Substitutions in an antibody Fv against Arabidopsis MED18

The target is Mediator of RNA polymerase II transcription subunit 18 (MED18) from Arabidopsis thaliana.

Target sequence: MSMECVVQGIIETQHVEALEILLQGLCGVQRERLRVHELCLRSGPNLGVVSSEVRLLCDLDQPEPTWTVKHVGGAMRGAGADQISVLVRNMIESKVSKNALRMFYALGYKLDHELLKVGFAFHFQRTAHISVSVSSVNKMPKVHAIDEAVPVTPGMQIVDVTAPATSENYSEVAAAVSSFCEFLAPLVHLSKPSISTGVVPTAAAAAASLMSDGGGTTL

Starting Fv, numbered sequentially along each chain: VH: QVQLVQSGAEVKKPGASVKVSCKASGYDFKLYAMNWMRQAPGQGLEWMGHINPQTGWPKYADKFQGRVTFTLDTSISTAYMELSRLRSDDTAVYYCARDDFVSDYFDYWGQGTLVTVSS VL: DVVMTQSPLSLPVTLGQPASISCRSSQSLVYSDGYTFLHWYLQKPGQSPQLLIYKVSNRDSGVPDRFSGSGSGTDFTLKISRVEAEDVGVYYCMQSTHVPFTFGQGTKLEIK

Predicted structure:
């Protein structure tokens, strides 16, 4: 079963340059530019209380925009999550055509929200393939109006650390991600993405909740 | 064919310990959590805790913390539950059951092991 | 700990008639990812429990479609549209949204 390990954090925009320098030192290669239109789709609650989340990602930083579907499934819980400091979840990713949005609507999915993520990414190849992205998260005032996007949390950026995993190796991948996060700990605190629990948060906790939604968690 | 086969019934005196085994077959032992439940005669089911075969890390329900130990022998796909300082109210049928780490429901159960504690 | 309360505890039913079992939790069983981890098991006489329904409404493989589950939040129901002789036993709801996992007291279904 295909899975991913995920941690997230936030960083003030004024500190992003220091983090980029650290990441360049760790990676040794030039950063990748990140400009991604993300559409979060949900199935209706037609078959009880369970819904599923699908994300369509359009990479706008390519000569021809490419589309990826990300089906985010259940997270490791109970015994699987004990002593694991990262979120581990089922996830399937595939390249798709630009017509995928229409296809998901025909299947009964609805647009829950959409975001524009703008920033940079680094890839770190060790015992696991670790991807780090630093991005501003922007929302559109009108559906699909990318050129009108505005920051969700002005002055703050999201740090995402992800690595692909399988059911056979997830504990090893999780450990590798945790170790990698220790290198970043002076500049950014990385933890399991916040999952909304219905507790009314402060403004800072509300920003973290929005980051969790952008990181693949739903509610 | 997924199967969980438990060790046979045991009779113990108060203050002793018991170790129940649960041998798994028909699936990859490391991909599922192993859970332990018990059922006193004429009573309902009680969750005792679980263990992750991939990490070896156990978790115990608070009621049993300090008296129960879960262990594994992954080379023979076997889980163990040891309960110490037995009391007469520990008389029960003990079950192992697996779950998939995500949904935490028990799709396969062992046949049960009766442990009788009497003076 | 989450308390699971089943009703009724004893359920005599005429063969061929419908049956309904209620399960109520002391806390919401909706997990932060939107899933509800409420499951139903049947323990037939002299047997270990067997899974019937997982995550509120999903039948396990091989479970007849006369069994159905429904509910949300804290209130859940297992229904049997037409009781058959092999349905005799004790039915348990279980929640695994919260640790420790907890079971209802059980509902003993008997044929009148």
């Amino acid at each position: 079963m295909s899975m991913e390990c995920v941690v997230q954090g936030i960083i003030e925009t004024q500190h992003v340059e220091a983090l980029e320098i650290l990441l360049q030192g760790l990676c040794g290669v030039q950063r990748e530019r990140l400009r991604v239109h993300e559409l979060c789709l949900r199935s209706g609650p037609n078959l009880g209380v369970v819904s599923s989340e699908v994300r369509l990602l359009c990479d706008l930083d390519q000569p021809e925009p490419t589309w990826t579907v990300k089906h985010v499934g259940g997270a490791m819980r109970g015994a699987g999550a004990d002593q694991i400091s990262v979120l581990v979840r089922n996830m399937i990713e595939s390249k798709v055509s630009k017509n995928a949005l229409r296809m998901f609507y025909a299947l009964g999915y609805k647009l829950d929200h959409e975001l524009l993520k703008v920033g940079f990414a680094f890839h770190f190849q060790r015992t696991a393939h670790i991807s780090v992205s630093v991005s501003s998260v922007n929302k559109m005032p009108k559906v699909h109006a990318i050129d009108e996007a505005v920051p969700v949390t002005p002055g703050m950026q999201i740090v995402d650390v992800t690595a692909p995993a399988t059911s056979e190796n997830y504990s090893e991948v999780a450990a590798a991600v945790s170790s990698f996060c220790e290198f970043l700990a002076p500049l950014v605190h990385l933890s399991k993405p916040s999952i909304s629990t219905g507790v009314v948060p402060t403004a800072a906790a509300a920003a973290a909740s929005l980051m969790s939604d952008g990181g693949g968690t739903t509610l | 064919q997924v199967q969980l086969v438990q060790s046979g019934a045991e009779v113990k005196k108060p203050g002793a310990s018991v170790k129940v085994s649960c041998k798994a077959s028909g699936y990859d032992f490391k991909l599922y959590a192993m859970n332990w439940m018990r059922q006193a005669p004429g009573q309902g089911l009680e969750w005792m805790g679980h263990i992750n075969p991939q990490t070896g890390w156990p978790k115990y329900a608070d009621k049993f913390q300090g008296r129960v130990t879960f262990t594994l022998d992954t080379s023979i796909s076997t889980a163990y539950m040891e309960l110490s300082r037995l009391r007469s109210d520990d008389t029960a049928v003990y079950y192992c059951a697996r779950d998939d780490f995500v949904s935490d429901y028990f799709d396969y159960w062992g046949q049960g092991t009766l442990v009788t504690v009497s003076s | 700990d989450v308390v699971m309360t089943q009703s009724p505890l004893s359920l005599p039913v005429t063969l061929g008639q419908p049956a309904s079992i209620s399960c109520r939790s002391s806390q919401s069983l909706v997990y932060s990812d939107g899933y509800t981890f409420l499951h139903w098991y049947l323990q037939k006489p002299g047997q270990s429990p067997q899974l019937l329904i997982y995550k509120v409404s999903n039948r396990d493989s091989g479970v007849p479609d006369r069994f159905s589950g429904s509910g949300s939040g804290t209130d859940f129901t297992l229904k049997i549209s037409r009781v058959e002789a092999e349905d005799v036993g004790v039915y348990y709801c279980m929640q695994s949204t919260h640790v420790p996992f907890t079971f209802g007291q059980g509902t003993k279904l008997e044929i009148k």

The structures and binding effects described here, however plausible, are computed predictions and have not been measured.

Carrying heavy-chain N52Q+F101L, the first candidate is probably a far weaker binder than the starting design, which remains our reference. In the reference, N52 hydrogen bonds to target Y170 and the backbone of A79, while F101 rests against target M76, A79 and G80. A longer amide could misalign those bonds, and leucine offers less surface than phenylalanine. The candidate cannot be placed reliably on the target, however, and either substitution could be responsible.

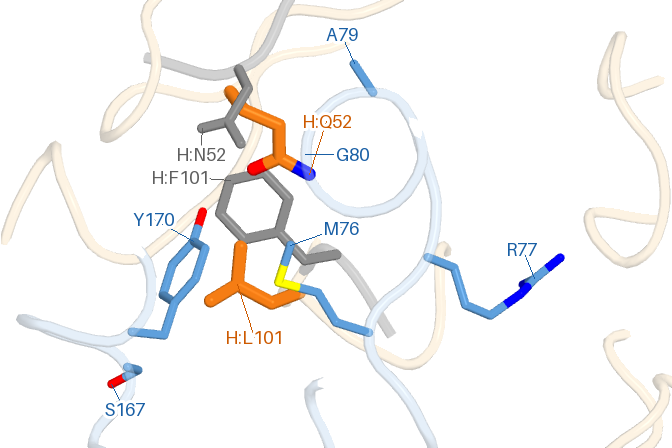
Heavy-chain N52Q+F101L near target M76, R77, A79, G80 and Y170, with old side chains in gray, new ones in orange and target residues in blue. The close-ups each come from a single predicted structure, whose polar contacts are dashed; the description keeps to bonds found in a majority of the models.

The next candidate is changed by heavy-chain H50L+Q54S, and what follows is a large predicted loss of binding. H50 hydrogen bonds to target D82 and the A79 backbone, and Q54 to target S171 and the S167 backbone. No dependable complex emerges, but leucine's side chain cannot hydrogen bond, and serine may be too short to stand in for glutamine.

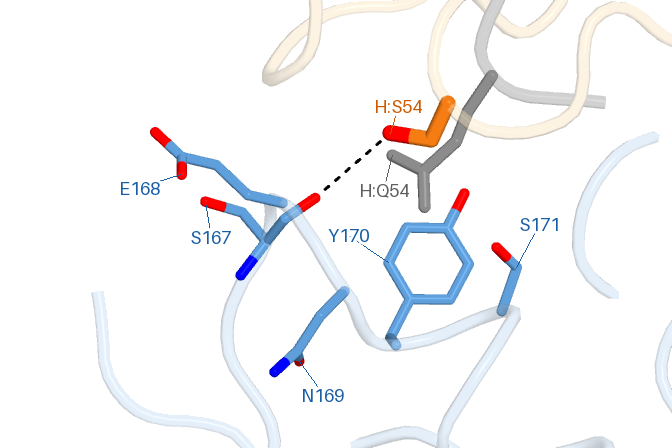
Heavy-chain Q54S beside target residues S167 to S171.

After heavy-chain H50A alone, modelled binding is sharply reduced. Alanine removes the ring that lies against target G78 and A79, along with its hydrogen-bonding nitrogens. The new arrangement is uncertain, but a methyl group seems too small to cover this stretch of loop.

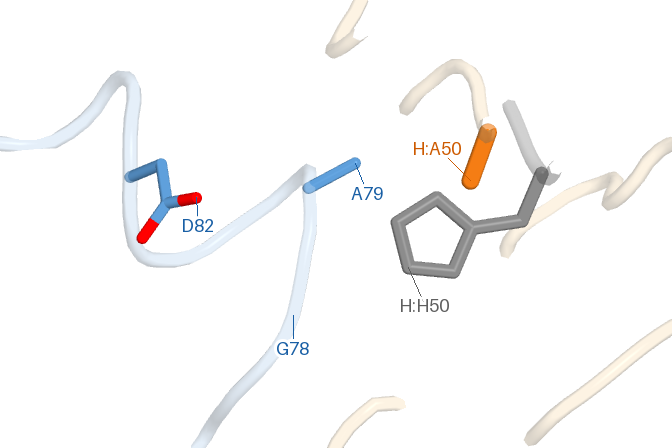
Heavy-chain H50A with target G78, A79 and D82.

Relative to the reference, heavy-chain D28T+H50Y strengthens the predicted association, and this candidate becomes the reference. Y50 still covers target G78 and A79, though without histidine's hydrogen bonds. Position 28 has no lasting contact before or after, but heavy-chain K30 now engages target E168, and Q54 adds a bond to the target's Y170 backbone. A broader ring may suit the small loop residues, and removing aspartate may ease repulsion from E168. Neither substitution can be credited alone.

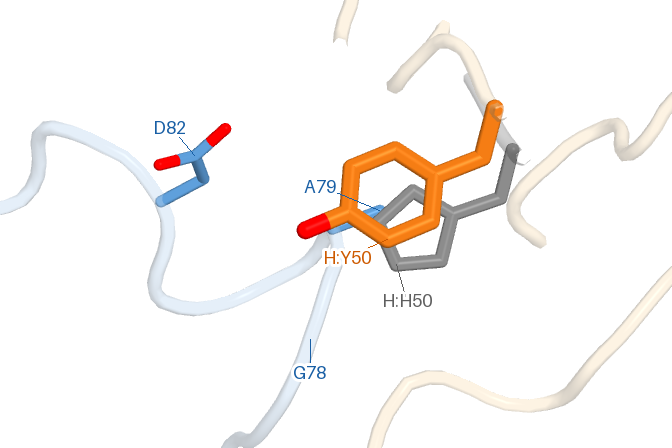
Heavy-chain H50Y with target G78, A79 and D82.

The heavy-chain W57Q candidate is expected to bind slightly less tightly than the reference. Glutamine touches target Q83 as tryptophan does, and heavy-chain Y50 gains a hydrogen bond to target D82. Heavy-chain Q54, however, loses its backbone bonds to target Y170 and S171 and its packing against S171, which may account for the small cost.

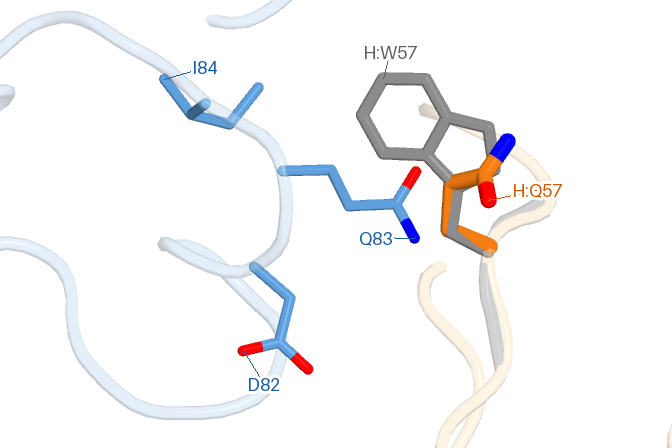
Heavy-chain W57Q beside target D82, Q83 and I84.

With light-chain F101H, the binder is predicted to hold the target about as firmly, and the reference stays. Neither ring makes sustained contact with MED18. Elsewhere, light-chain S32 and D33 gain backbone hydrogen bonds to target S196, while heavy-chain Q54 loses its bond to the target's Y170 backbone. These shifts may offset each other.

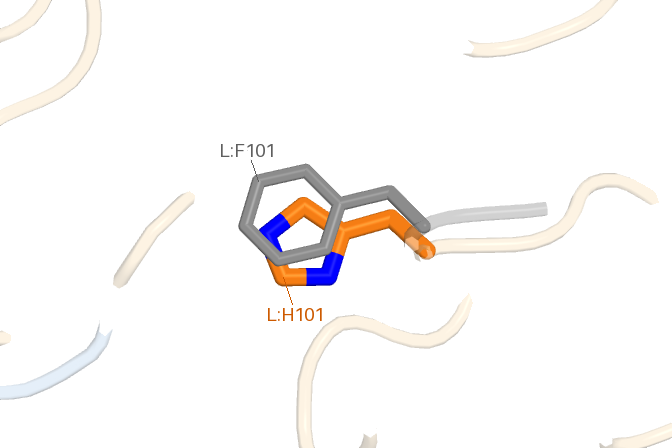
Light-chain F101H, with no target residue near enough to be drawn.

Carrying heavy-chain T28D+A33T, the Fv is predicted to be a far weaker binder, with no trustworthy bound structure. In the reference, T28 makes no regular contact and A33 only grazes target A79. Branched threonine might crowd that spot, and the returning aspartate might repel target E168, but the two effects cannot be separated.

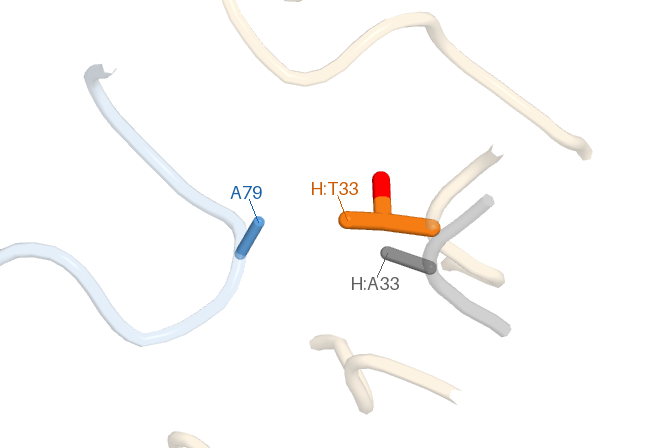
Heavy-chain A33T next to target A79.

The binder is next changed by light-chain F101Y. Predicted binding is enhanced, and the substitution is carried forward. Where phenylalanine has no steady partner, tyrosine just reaches target G78. Heavy-chain Y50 also gains a hydrogen bond to target D82, and light-chain Y31 settles against target I195. With so little direct contact, the added hydroxyl may work by adjusting its neighbors.

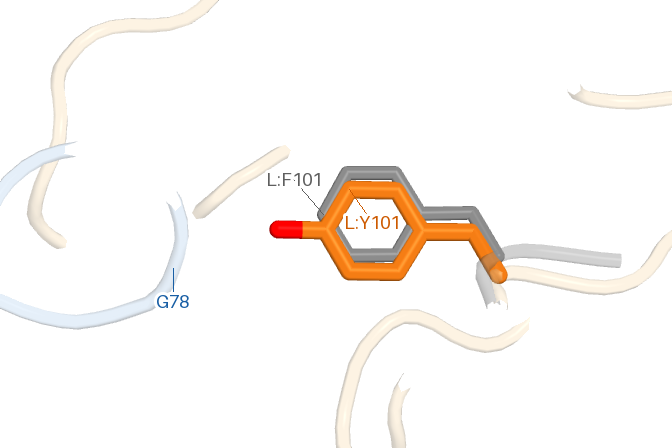
Light-chain F101Y next to target G78.

After heavy-chain Q54Y + light-chain Y31T, computed binding is greatly reduced. Q54 hydrogen bonds to the target backbone at S167, Y170 and S171, while Y31 leans on target R77 and I195. The new contacts cannot be read with confidence. A bulky tyrosine is unlikely to reproduce the amide's network, though losing the light-chain ring may contribute too.

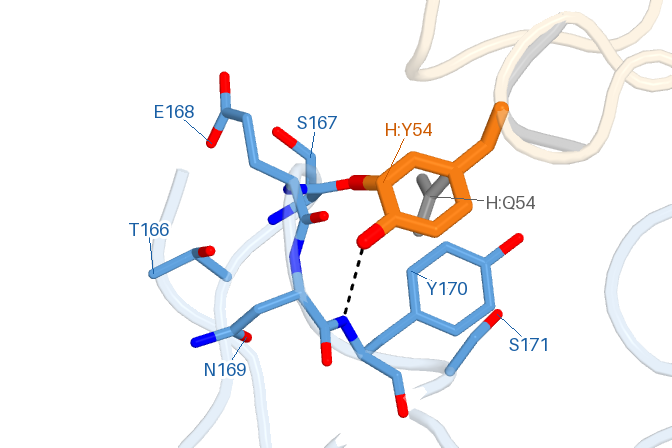
Heavy-chain Q54Y near target T166 to S171, with the old binder laid onto the new pose.

Relative to the reference, light-chain Y31Q leaves the predicted association about the same and is not kept. Tyrosine's packing against target R77 and I195 gives way to a faint touch on R77. The bond from heavy-chain Y50 to target D82 also disappears, as does the contact of light-chain Y35 with target V50. These interactions appear dispensable here, which points suspicion at Q54Y in the previous candidate, although glutamine is not threonine.

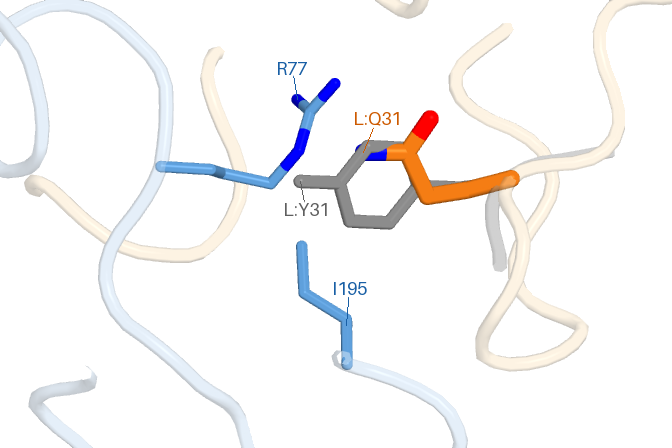
Light-chain Y31Q with target R77 and I195.

The heavy-chain Y50D candidate is expected to bind far less tightly than the reference. Y50 spans target G78, A79 and D82, whereas the aspartate version finds no convincing fit. Aspartate gives up the ring and would bring a negative charge near D82. Since alanine also fares badly here, the missing ring is the likelier common cause.

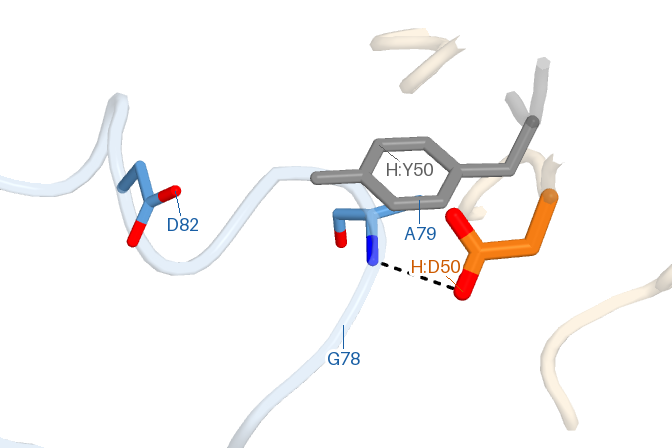
Heavy-chain Y50D with target G78, A79 and D82.

With light-chain S32E+F37Y, the modelled binder holds the target slightly more firmly, and both substitutions join the reference. S32 only brushes target I195 and S196, while the longer glutamate lies against I195. Y37 keeps phenylalanine's contact with target R77. The extra packing could explain the modest gain, but neither change is tested alone.

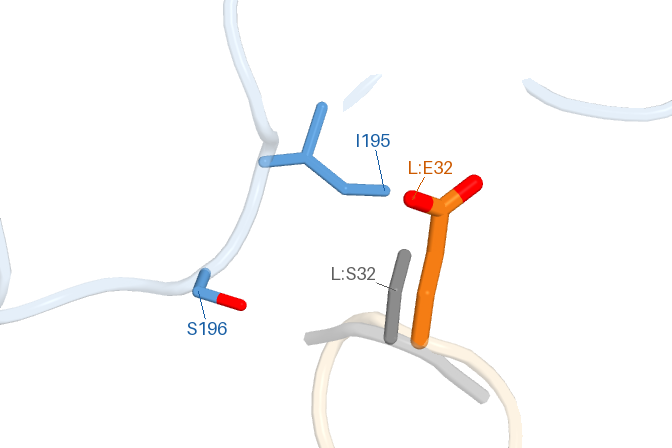
Light-chain S32E beside target I195 and S196.

Carrying heavy-chain W57H + light-chain Y37W, the Fv is a weaker predicted binder than the reference. Both positions keep their target partners, Q83 and R77 respectively. The losses lie elsewhere: heavy-chain Y50's bond to target D82, heavy-chain F101's contact with target A79, and light-chain D33's with target I195. Resizing either ring may nudge the surrounding loops out of place.

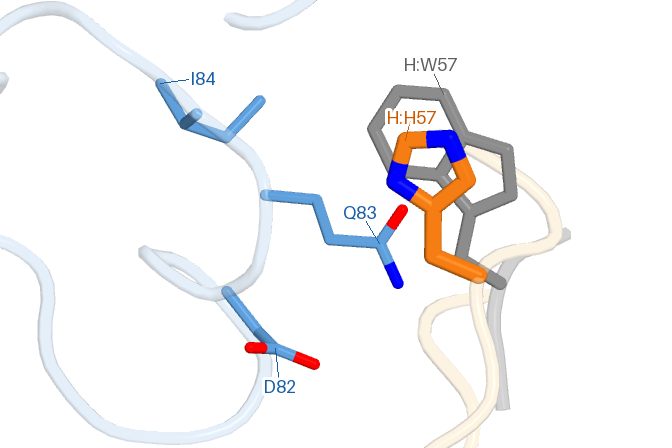
Heavy-chain W57H beside target D82, Q83 and I84.

When the binder is changed by heavy-chain N52Y+P58Q, predicted binding is severely impaired and the bound geometry is unresolved. N52 bridges target A79 and Y170, while P58 hardly meets target Q83. Both replacements tried at 52 are larger than asparagine, suggesting limited room. Each comes with a second substitution, though, and here losing proline could loosen the binder's loop.

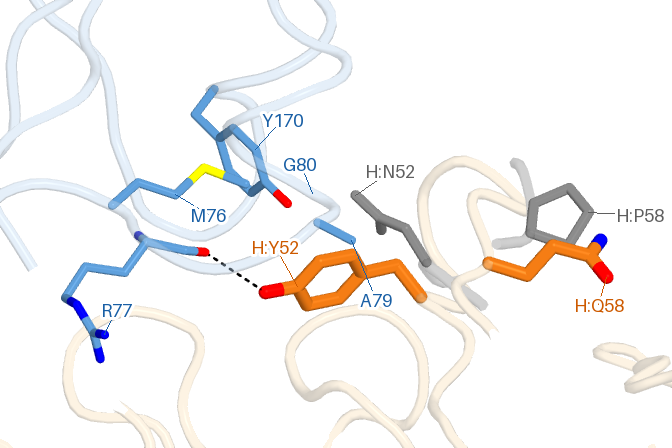
Heavy-chain N52Y+P58Q with target M76, R77, A79, G80 and Y170.

After heavy-chain W57Y, computed binding is essentially unchanged, so the reference stands. Tyrosine takes over tryptophan's contact with target Q83 and seems an adequate replacement. Elsewhere, light-chain Y35 gains a hydrogen bond to the target's V50 backbone, and heavy-chain F101 loses contact with target Y170.

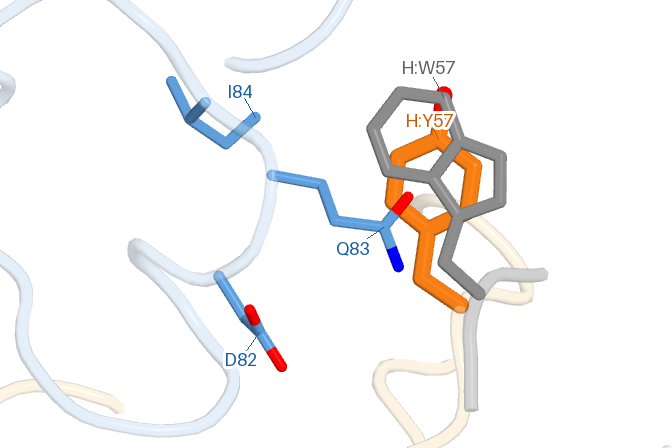
Heavy-chain W57Y beside target D82, Q83 and I84.

The heavy-chain A33E candidate is expected to bind far less tightly than the reference. Alanine's marginal contact with target A79 becomes an equally marginal one with M76 and G80. Heavy-chain Y50 gains backbone bonds to target A79 and G80 but loses its G78 contact and D82 bond, and heavy-chain K30 loses its bond to target E168. Together with the A33T pair, this suggests little room beyond alanine, and burying a charge could add to the cost.

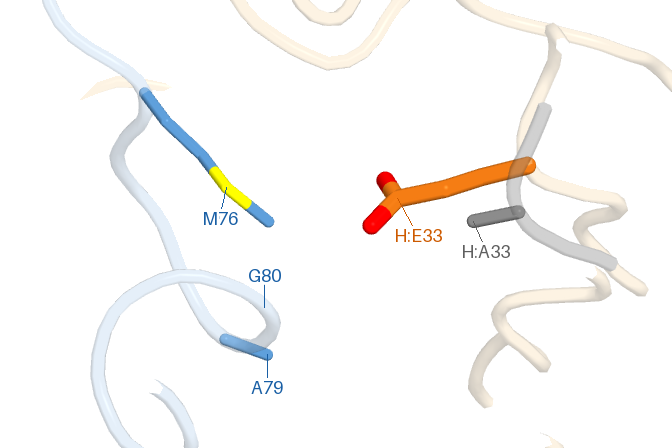
Heavy-chain A33E with target M76, A79 and G80.

With heavy-chain L31S+W57Y, the binder is predicted to hold the target more firmly and becomes the reference. Leucine simply rests on target S167 and E168, whereas serine hydrogen bonds to both the side chain and backbone of S167. Y57 now contacts target D82 and hydrogen bonds to Q83. In the heavy chain, T28 replaces K30 against target E168, Y50 bonds to the target's A79 backbone, and Q54 reaches target N169, while light-chain D33 leaves target I195. Because W57Y alone makes no clear difference, the gain appears to need L31S, by itself or together with Y57. A small hydroxyl plausibly suits this polar loop better than leucine does.

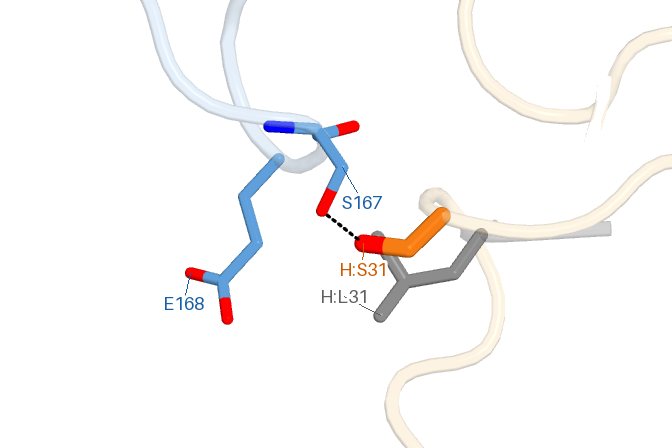
Heavy-chain L31S beside target S167 and E168.

This last candidate ranks best overall, with a confidently modelled interface and far better predicted binding than the start. It carries heavy-chain D28T+L31S+H50Y+W57Y and light-chain S32E+F37Y+F101Y.

Final sequence: VH: QVQLVQSGAEVKKPGASVKVSCKASGYTFKSYAMNWMRQAPGQGLEWMGYINPQTGYPKYADKFQGRVTFTLDTSISTAYMELSRLRSDDTAVYYCARDDFVSDYFDYWGQGTLVTVSS VL: DVVMTQSPLSLPVTLGQPASISCRSSQSLVYEDGYTYLHWYLQKPGQSPQLLIYKVSNRDSGVPDRFSGSGSGTDFTLKISRVEAEDVGVYYCMQSTHVPYTFGQGTKLEIK

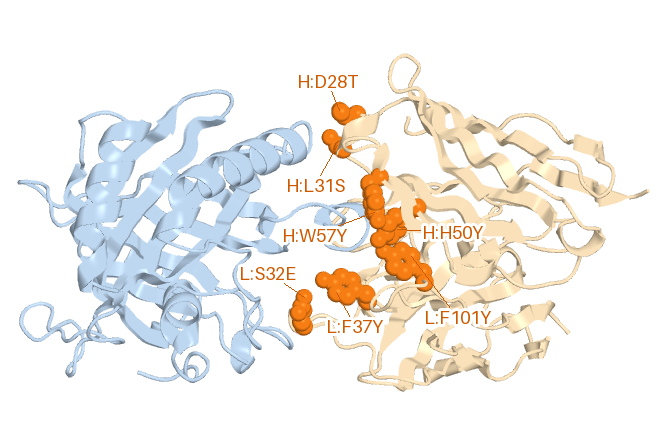
The whole final complex, with the target in pale blue, the binder in pale orange and side chains that differ from the start as orange spheres.

The predictions favor a binder that covers the target's G74 to Q83 stretch with rings and meets S167 to S171 with polar side chains. On the heavy chain, that means tyrosine at 50, tyrosine or tryptophan at 57, and S31, N52 and Q54 for hydrogen bonds, many of them to the target's backbone. Heavy-chain F101 and V102 supply hydrophobic contact around target M76. Target R77 is held by a salt bridge from heavy-chain D104, the rings of light-chain Y31 and Y37, and the backbone of light-chain S96 and T97, though little of this cluster is tested singly. On the light chain, tyrosine is favored at 101, and 31 tolerates glutamine.

The predictions argue most clearly against alanine or aspartate at heavy-chain 50 and glutamate at heavy-chain 33, where alanine is the safest choice. On the weaker evidence of paired substitutions, they also discourage enlarging heavy-chain N52, replacing heavy-chain Q54, and placing aspartate at heavy-chain 28.